# Side-chain changes in a minibinder against phage shock protein A

A phenylalanine in the target's amino-terminal loop was the most distinctive residue of the site, a large aromatic group at the edge of an otherwise mostly helical surface. The target was phage shock protein A from Thalassoglobus, possibly a single domain of it, and the binder was a 73-residue design with three helices. All structures and outcomes were computed rather than measured, with each effect inferred by comparing the modelled interfaces.

Target sequence: MPYFSRLTDIVTCNLTSILEQAVDKKAALEEIIFEMKEGVSGAERSVKTAGTNVSQLEVEIGEQRAAIGSWVQSAQEALAMNDEAKARQALERKHEVEDLIAGLEQQLEAAISTRDHLRTMMNALQARLADASRRLKMLSDGEDATEESQSSDSSANLEASPDRQGRVDQELEAMRKQMEVK

Starting binder: SFSMKKAELLEAFFEILEEVEKLGDEDTLDMVLFYLVAIYEDVKTEEEAEEIIKEAREFKEFVKRVVREARAQ

Modelled complex:
């Protein structure tokens, strides 16, 4: 699986173990965050392209639907002049446009599916980037908080104090609210 | 068409993500998601998309085996 060889290694090697075994967990997380930012940038570009494709197909379908009205009118005018050959030709053109529209609608459905899936992936990457950034901040704050706990209170022996967990929960909730705008 | 194949490719990718999520490891899920986006960005032809879809289905079955082994423990 040439396209999936890196993914196979990630799943096989158990990425939890890889991060736990990192000599410098902060540096490893910073590297992952950098790659996630690149992924978000790529996903944003792909979503923009997919959105443009959807919009272009919608415009084309709209133009073709208007053309149906023109061909119907042409057929009606030809019949009023008792010109059956021109009326048949106009209806043949109308049916050609209808067939084109059916094909364009199939392309539109695929384009919408692509856009929606890419938006979901982009939103997921943005949420994961926010979570990773928060974990990096917690690693930095944990180092500072450890120093402060050792110097500041009699409960310094408690690693995961209820006050610290409460502050982390509040920060997570604030980040979630900010991310819901998407 | 190429557009149709890219839509099918993304569908296969979401099936992978569903299986990887069952591993319960957020870091693995994040890395898989990142690399799937990178693969999508790099695909340029319908032939590449067809090959990637085939590999994605094989990879999904691999992850299913890993999930079963993890749950049996």
């Amino acid at each position: 699986m040439p396209y999936f060889s890196r993914l196979t290694d990630i799943v096989t090697c158990n990425l939890t173990s890889i991060l736990e075994q990192a000599v410098d967990k902060k540096a490893a997380l910073e590297e992952i965050i950098f790659e996630m930012k690149e992924g978000v940038s790529g996903a944003e570009r792909s979503v923009k392209t997919a959105g443009t494709n959807v919009s272009q197909l919608e415009v084309e379908i709209g133009e073709q639907r208007a053309a149906i009205g023109s061909w119907v009118q042409s057929a009606q005018e030809a019949l009023a002049m008792n010109d059956e050959a021109k009326a048949r030709q106009a209806l043949e053109r109308k049916h050609e446009v209808e067939d084109l529209i059916a094909g364009l609608e199939q392309q539109l459905e695929a384009a919408i599916s692509t856009r929606d899936h890419l938006r979901t992936m982009m939103n997921a990457l943005q949420a994961r980037l926010a979570d990773a950034s928060r974990r990096l901040k917690m690693l930095s704050d944990g180092e500072d908080a450890t120093e402060e706990s050792q110097s500041s209170d009699s409960s310094a022996n408690l690693e995961a104090s209820p006050d610290r967990q409460g502050r982390v929960d509040q920060e997570l909730e604030a980040m979630r609210k900010q991310m819901e705008v998407k | 068409s190429f557009s149709m194949k890219k839509a099918e490719l993304l569908e296969a990718f979401f099936e992978i993500l569903e299986e990887v999520e069952k591993l319960g490891d957020e870091d693995t899920l994040d890395m898989v998601l990142f690399y799937l986006v990178a693969i999508y960005e790099d695909v340029k032809t319908e032939e590449e998309a067809e090959e990637i879809i085939k590999e994605a289905r094989e990879f999904k079955e691999f992850v299913k085996r890993v999930v079963r082994e993890a749950r049996a423990q």

In the starting model, all three binder helices contacted target Phe4. The first also lay along target Thr114 to Met121, while the second reached target Met36, Arg45 and Arg128. Each trial changed the parent sequence, meaning the best binder up to that point. Residues belong to the binder unless assigned to the target.

## Trial 1

Phe14His + Ile39Val + Glu55Ile was predicted to be very harmful. In the parent sequence, Phe14 rested against target His117, Thr120 and Met121, Ile39 touched target Phe4, and Glu55 hydrogen-bonded to the backbone of target Tyr3. The changes made the first site more polar, shortened the second and removed the third's hydrogen-bonding group. Any could have mattered, but the variant could not be placed reliably on the target.

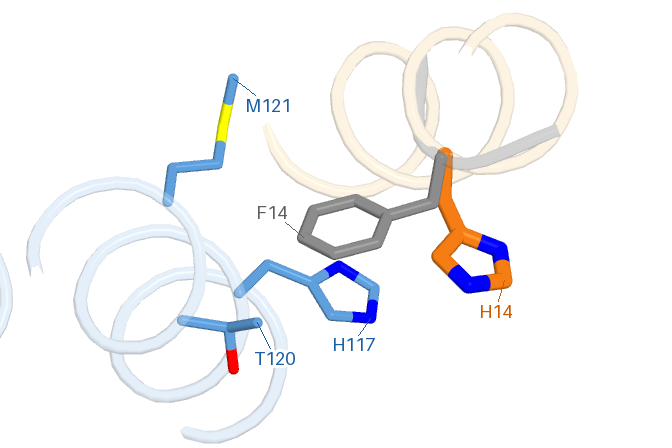
Phe14His, laid onto the parent's pose near target His117, Thr120 and Met121, with the old side chain gray, the new one orange and target residues blue. Dashes in these pictures mark polar contacts in a single prediction; the description keeps to bonds found in a majority of the models.

## Trial 2

Met4Arg + Ile39Leu + Glu51Tyr was predicted to be harmful. Met4 had only grazed target Gln106 and Ala110, whereas Ile39 and Glu51 lay against target Phe4 and Tyr3, respectively. The variant's position was uncertain, leaving the effects of the added charge, altered branching and new ring unresolved.

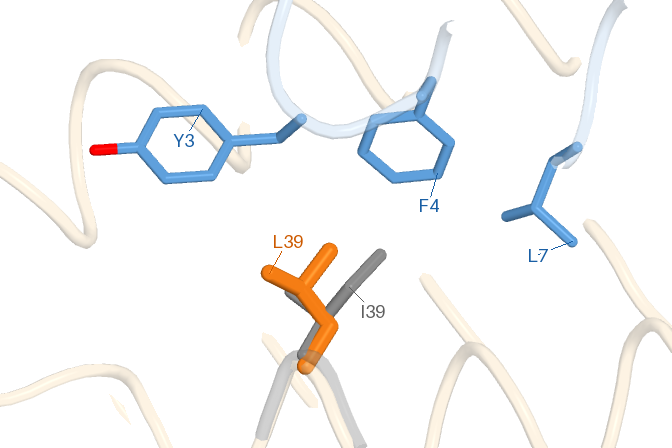
Ile39Leu, laid onto the parent's pose beside target Tyr3, Phe4 and Leu7.

## Trial 3

For Leu33Phe + Phe34Met + Ile52Leu, the predicted effect was harmful. Leu33 had fitted against target Met121, Ala124 and Leu125, Phe34 against target Met36 and Gly39, and Ile52 against target Tyr3 and Phe4. All three replacements remained hydrophobic, suggesting that shape mattered, although no dependable arrangement emerged to confirm this.

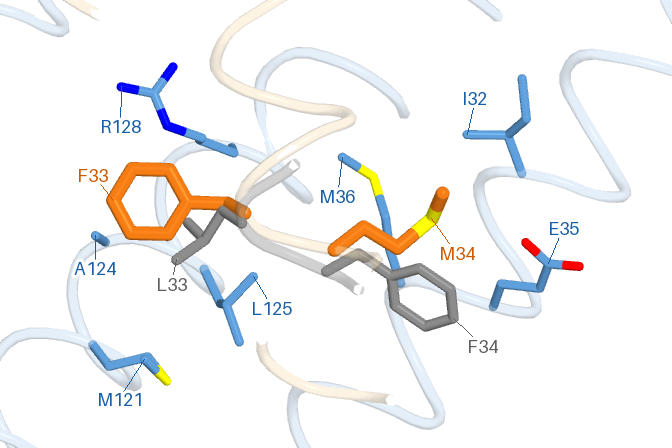
Phe34Met + Leu33Phe near target Met36, Met121, Ala124 and Leu125.

## Trial 4

The combination Leu10Gly + Phe59Tyr + Phe62Leu was predicted to be harmful. Leu10 had covered target Thr114, His117 and Leu118, and the two third-helix phenylalanines shared target Thr8 and Val11. Glycine removes a side chain and tends to destabilize helices, while tyrosine brought a hydroxyl to a largely nonpolar site. These explanations remained tentative because the complex was not modelled with confidence.

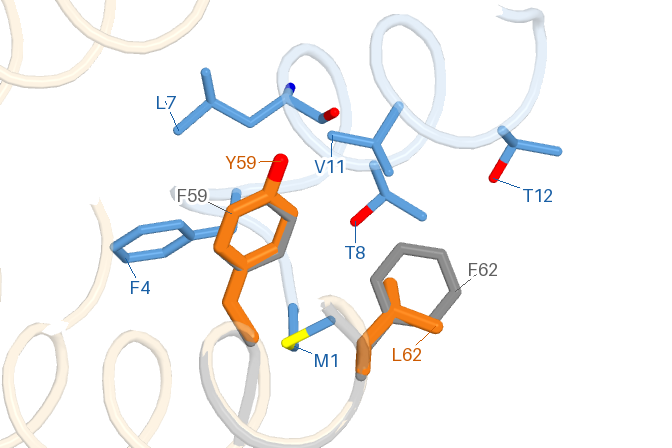
Phe59Tyr + Phe62Leu, laid onto the parent's pose near target Phe4, Leu7, Thr8 and Val11.

## Trial 5

Ser3Asn + Tyr40Phe was predicted to be very helpful and became the parent sequence. Ser3 had scarcely reached the target, but Asn3 hydrogen-bonded to target Asn53 and Gln107, and the backbone of Ala7 gained a bond to target Thr114. Phe40 kept the contact with target Leu118 while losing that with target Ser46. The longer amide plausibly anchored the start of the first helix, though removing the tyrosine hydroxyl may also have contributed.

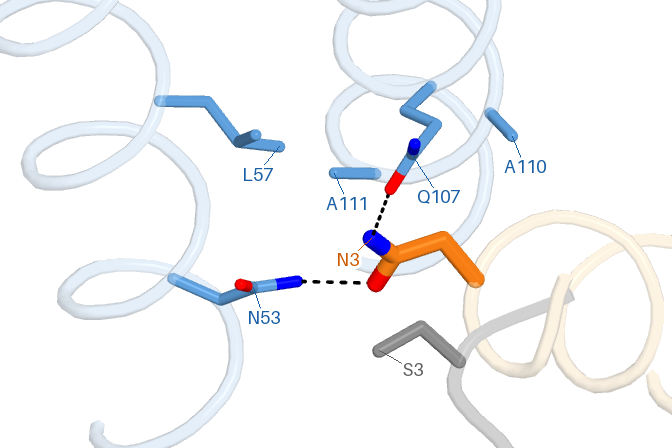
Ser3Asn near target Asn53 and Gln107.

## Trial 6

With Glu21Met + Val37Ala, the prediction was strongly harmful. Ala37, in the second helix, still touched target Met121 and Leu125 but no longer reached target Ala43, and Asn3 lost its bond to target Gln107. Met21 settled against target Leu172, and Glu18 gained a salt bridge to target Arg176. These peripheral gains may have been outweighed by looser packing at the centre.

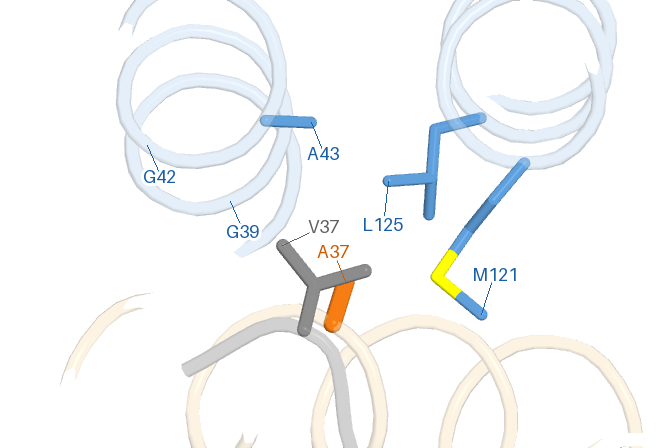
Val37Ala among target Ala43, Met121 and Leu125.

## Trial 7

Asp25Ser + Glu55Lys was predicted to be harmful. From its loop, Asp25 had hydrogen-bonded to target Thr16 and the backbone of target Leu15, whereas serine only brushed target Asn14. Lys55 kept target Phe4 but lost the rest of the amino-terminal loop, including the bond to the backbone of target Tyr3. Carboxylates probably suited both sites as hydrogen-bond acceptors, a role lysine cannot fill.

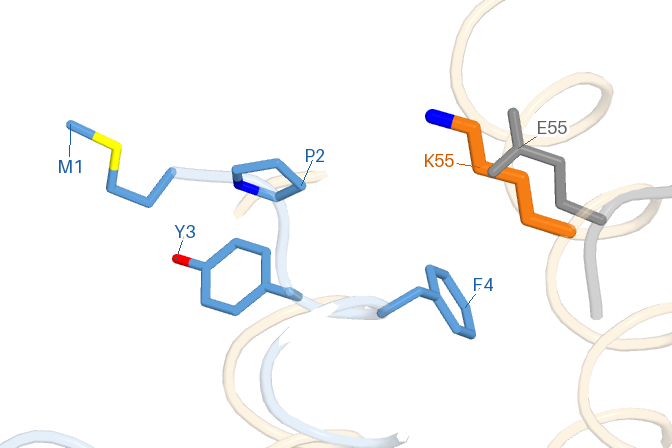
Glu55Lys beside target Met1, Pro2, Tyr3 and Phe4.

## Trial 8

Asp27Glu + Leu33Gln was predicted to be severely harmful. Glu27 preserved the hydrogen bond to target Thr16 and the salt bridge to target Arg135, and Gln33 still lay against target Met121 and Leu125. The contacts thus explained little, although burying a polar amide against those hydrophobic residues could have been costly.

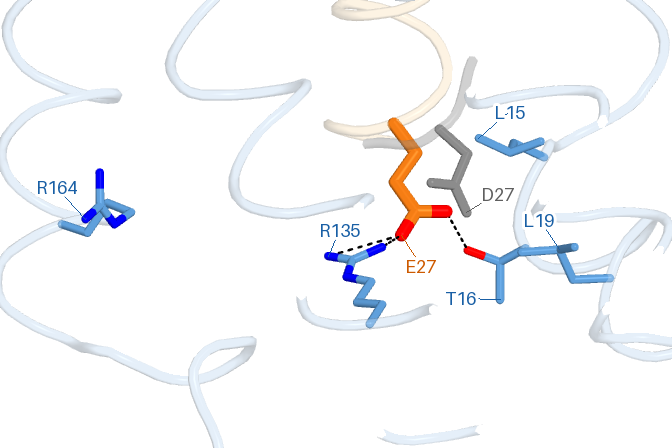
Asp27Glu near target Leu15, Thr16 and Arg135.

## Trial 9

For Leu10Ala + Asp30Ile, the predicted harm was large. Ala10 retained target His117 but fell short of target Thr114 and Leu118. Ile30 stayed against target Met36 and Arg128 without the aspartate's salt bridge to that arginine. Lost hydrophobic coverage and a branched nonpolar group beside a charge were both possible causes.

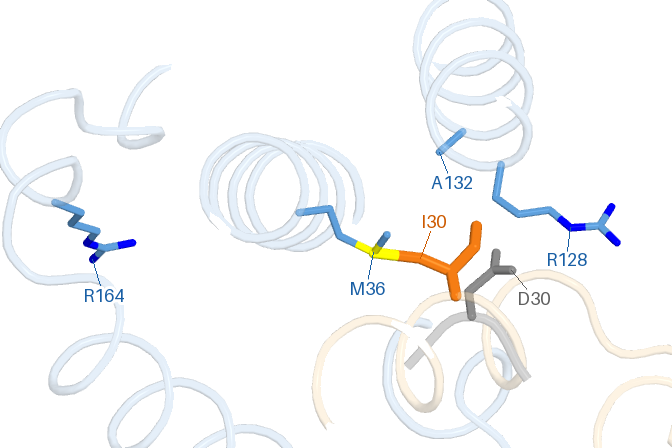
Asp30Ile beside target Met36 and Arg128.

## Trial 10

Asn3Ser + Leu23Trp was predicted to be very harmful. Restoring serine removed the hydrogen bonds to target Asn53 and Gln107, and the Ala7 backbone bond to target Thr114 also disappeared. Trp23 made fuller contact with target Val11 than leucine had. The result supported a role for Asn3, though the bulky tryptophan may have carried its own cost.

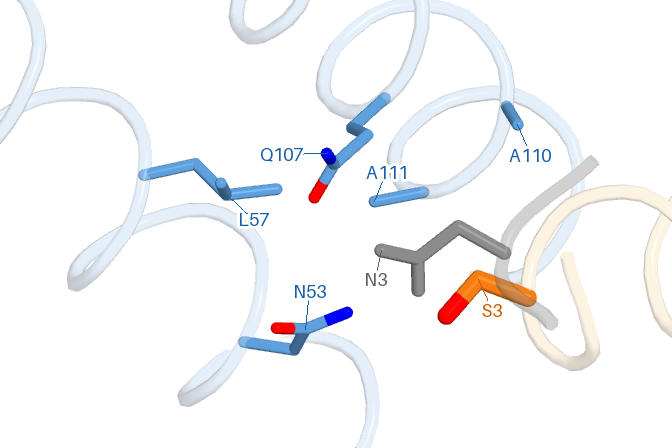
Asn3Ser near target Asn53 and Gln107.

## Trial 11

The pair Ile16Val + Val32Leu was predicted to be harmful. The shorter Val16 no longer held the contact with target Phe4, while Leu32 touched target Leu7 as valine had. Around target Phe4, Phe13 gained contact and Ile52 lost it, suggesting that these modest size changes rearranged the hydrophobic cluster unfavorably.

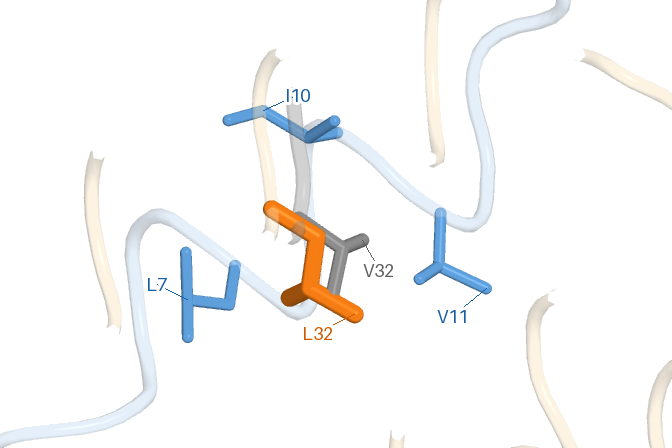
Val32Leu near target Leu7, Ile10 and Val11.

## Trial 12

Leu10Ala + Glu11Arg + Leu17Val was harmful according to the prediction. Ala10 again missed target Leu118, and both Phe14 and Val37 lost target Met121. Arg11 leaned more fully on target His117, while position 17 made no lasting contact in either form. Every variant that shortened Leu10 had fared worse, consistent with a need for its bulk, although none changed it alone.

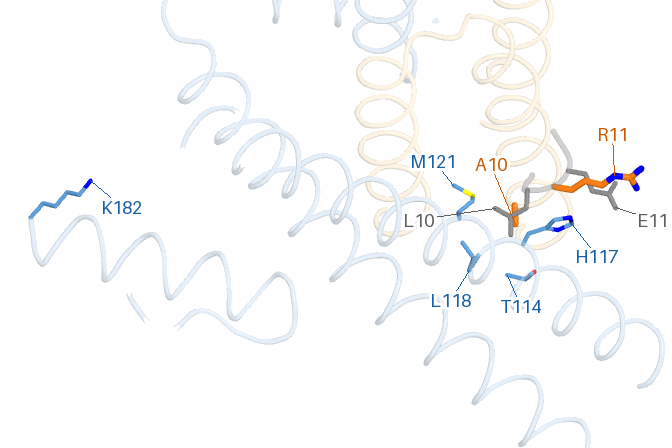
Leu10Ala + Glu11Arg near target Thr114, His117, Leu118 and Met121.

## Trial 13

Met31Ser + Tyr35Gln was predicted to be helpful, and both changes were carried forward. Ser31 kept target Ile10 but released target Leu15. Gln35 remained against target Arg6 and Leu7, giving up target Ile10 and the tyrosine's hydrogen bond to that arginine. Thr28 gained a bond to target Asn14. The mostly reduced contacts did not readily explain the benefit, though smaller side chains may have eased crowding against the target's first helix.

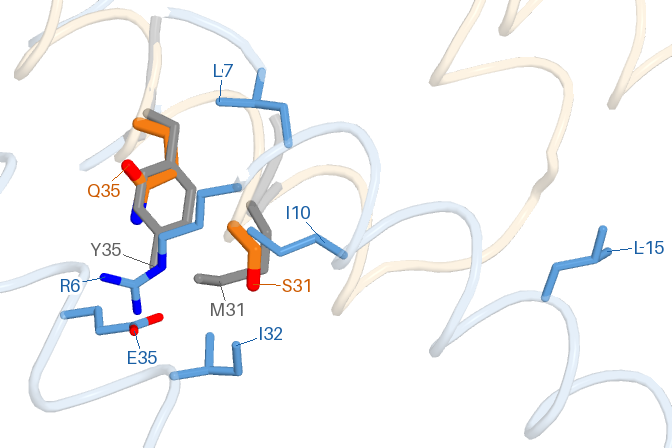
Tyr35Gln + Met31Ser facing target Arg6, Leu7, Ile10 and Leu15.

## Trial 14

For Lys6Gln + Thr28Ile + Ile52Val, the prediction was helpful, and the variant became the parent sequence. Ile28 exchanged the hydrogen bond to target Asn14 for packing against that residue. Val52 kept target Tyr3 but lost target Phe4, while Ile39 gained target Tyr3. Gln6, like lysine, only skimmed target Thr114. Isoleucine favors helices more than threonine does, which may have helped, but the contacts identified no clear cause.

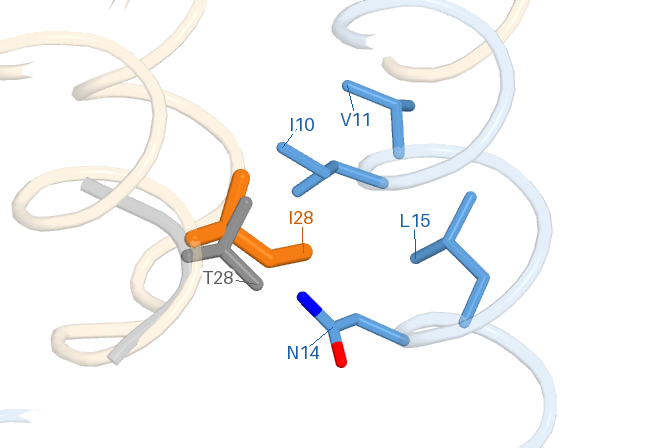
Thr28Ile near target Ile10, Val11, Asn14 and Leu15.

## Trial 15

Leu33Trp + Asp42Ser was predicted to be harmful. Trp33 kept leucine's partners, target Met121, Ala124 and Leu125, and extended to target Arg128 and Met175. Position 42 remained marginal to target Tyr3. The broader contact did not explain the decline, but together with the phenylalanine and glutamine variants, it suggested a site suited to a medium-sized aliphatic group.

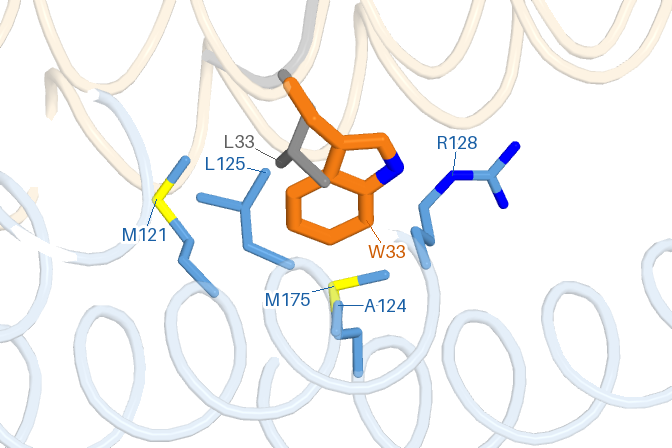
Leu33Trp among target Met121, Ala124, Leu125, Arg128 and Met175.

## Trial 16

Glu21Asn + Asp30Gly was predicted to be harmless but brought no clear gain, so the parent sequence was retained. Asn21 removed a negative charge near target Asp169, while Gly30 gave up the salt bridge to target Arg128 and most contact with target Met36. Relief of repulsion may have offset that loss, or neither interaction mattered much. The salt bridge therefore appeared dispensable in this combination.

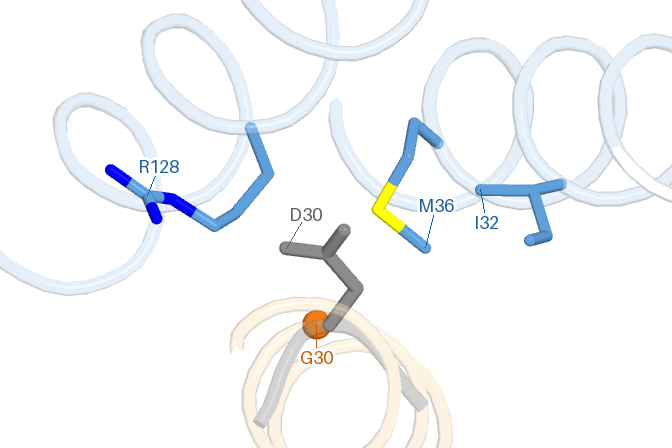
Asp30Gly near target Ile32, Met36 and Arg128.

## The final design and the target's preferences

The best design came from trial 14 and carried Ser3Asn + Lys6Gln + Thr28Ile + Met31Ser + Tyr35Gln + Tyr40Phe + Ile52Val. It was predicted to be much better than the start, and its interface was modelled with confidence.

Final binder: SFNMKQAELLEAFFEILEEVEKLGDEDILDSVLFQLVAIFEDVKTEEEAEEVIKEAREFKEFVKRVVREARAQ

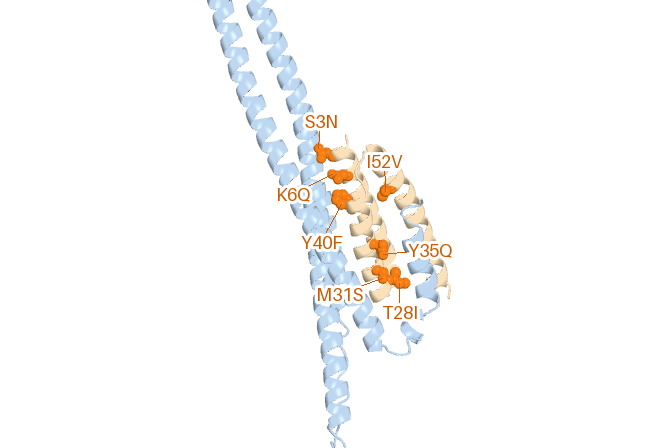
The whole final complex, with the target pale blue, the binder pale orange and side chains differing from the start shown as orange spheres.

Because changes were always combined, the preferences at single positions remained inferences. The predictions favored a hydrophobic core of Leu10, Phe14, Leu33, Val37 and Phe40 against the target helix from Thr114 to Leu125. They also favored enclosing target Phe4 with nonpolar groups such as Ile16, Ile39 and Phe59. Around these patches, the preferred polar groups were an amide at position 3 for target Asn53 and Gln107, and a carboxylate at position 55 for the backbone of target Tyr3. Along the target's first helix, the smaller polar Ser31 and Gln35 were favored together, and Ile28 was accommodated.

The predictions disfavored variants that shortened Leu10, Ile16 or Val37, made Leu33 aromatic or polar, or removed the carboxylate from position 55. Added bulk and peripheral salt bridges did not reliably help, so close fit with well-placed hydrogen bonds appeared to suit this target better than sheer extent of contact.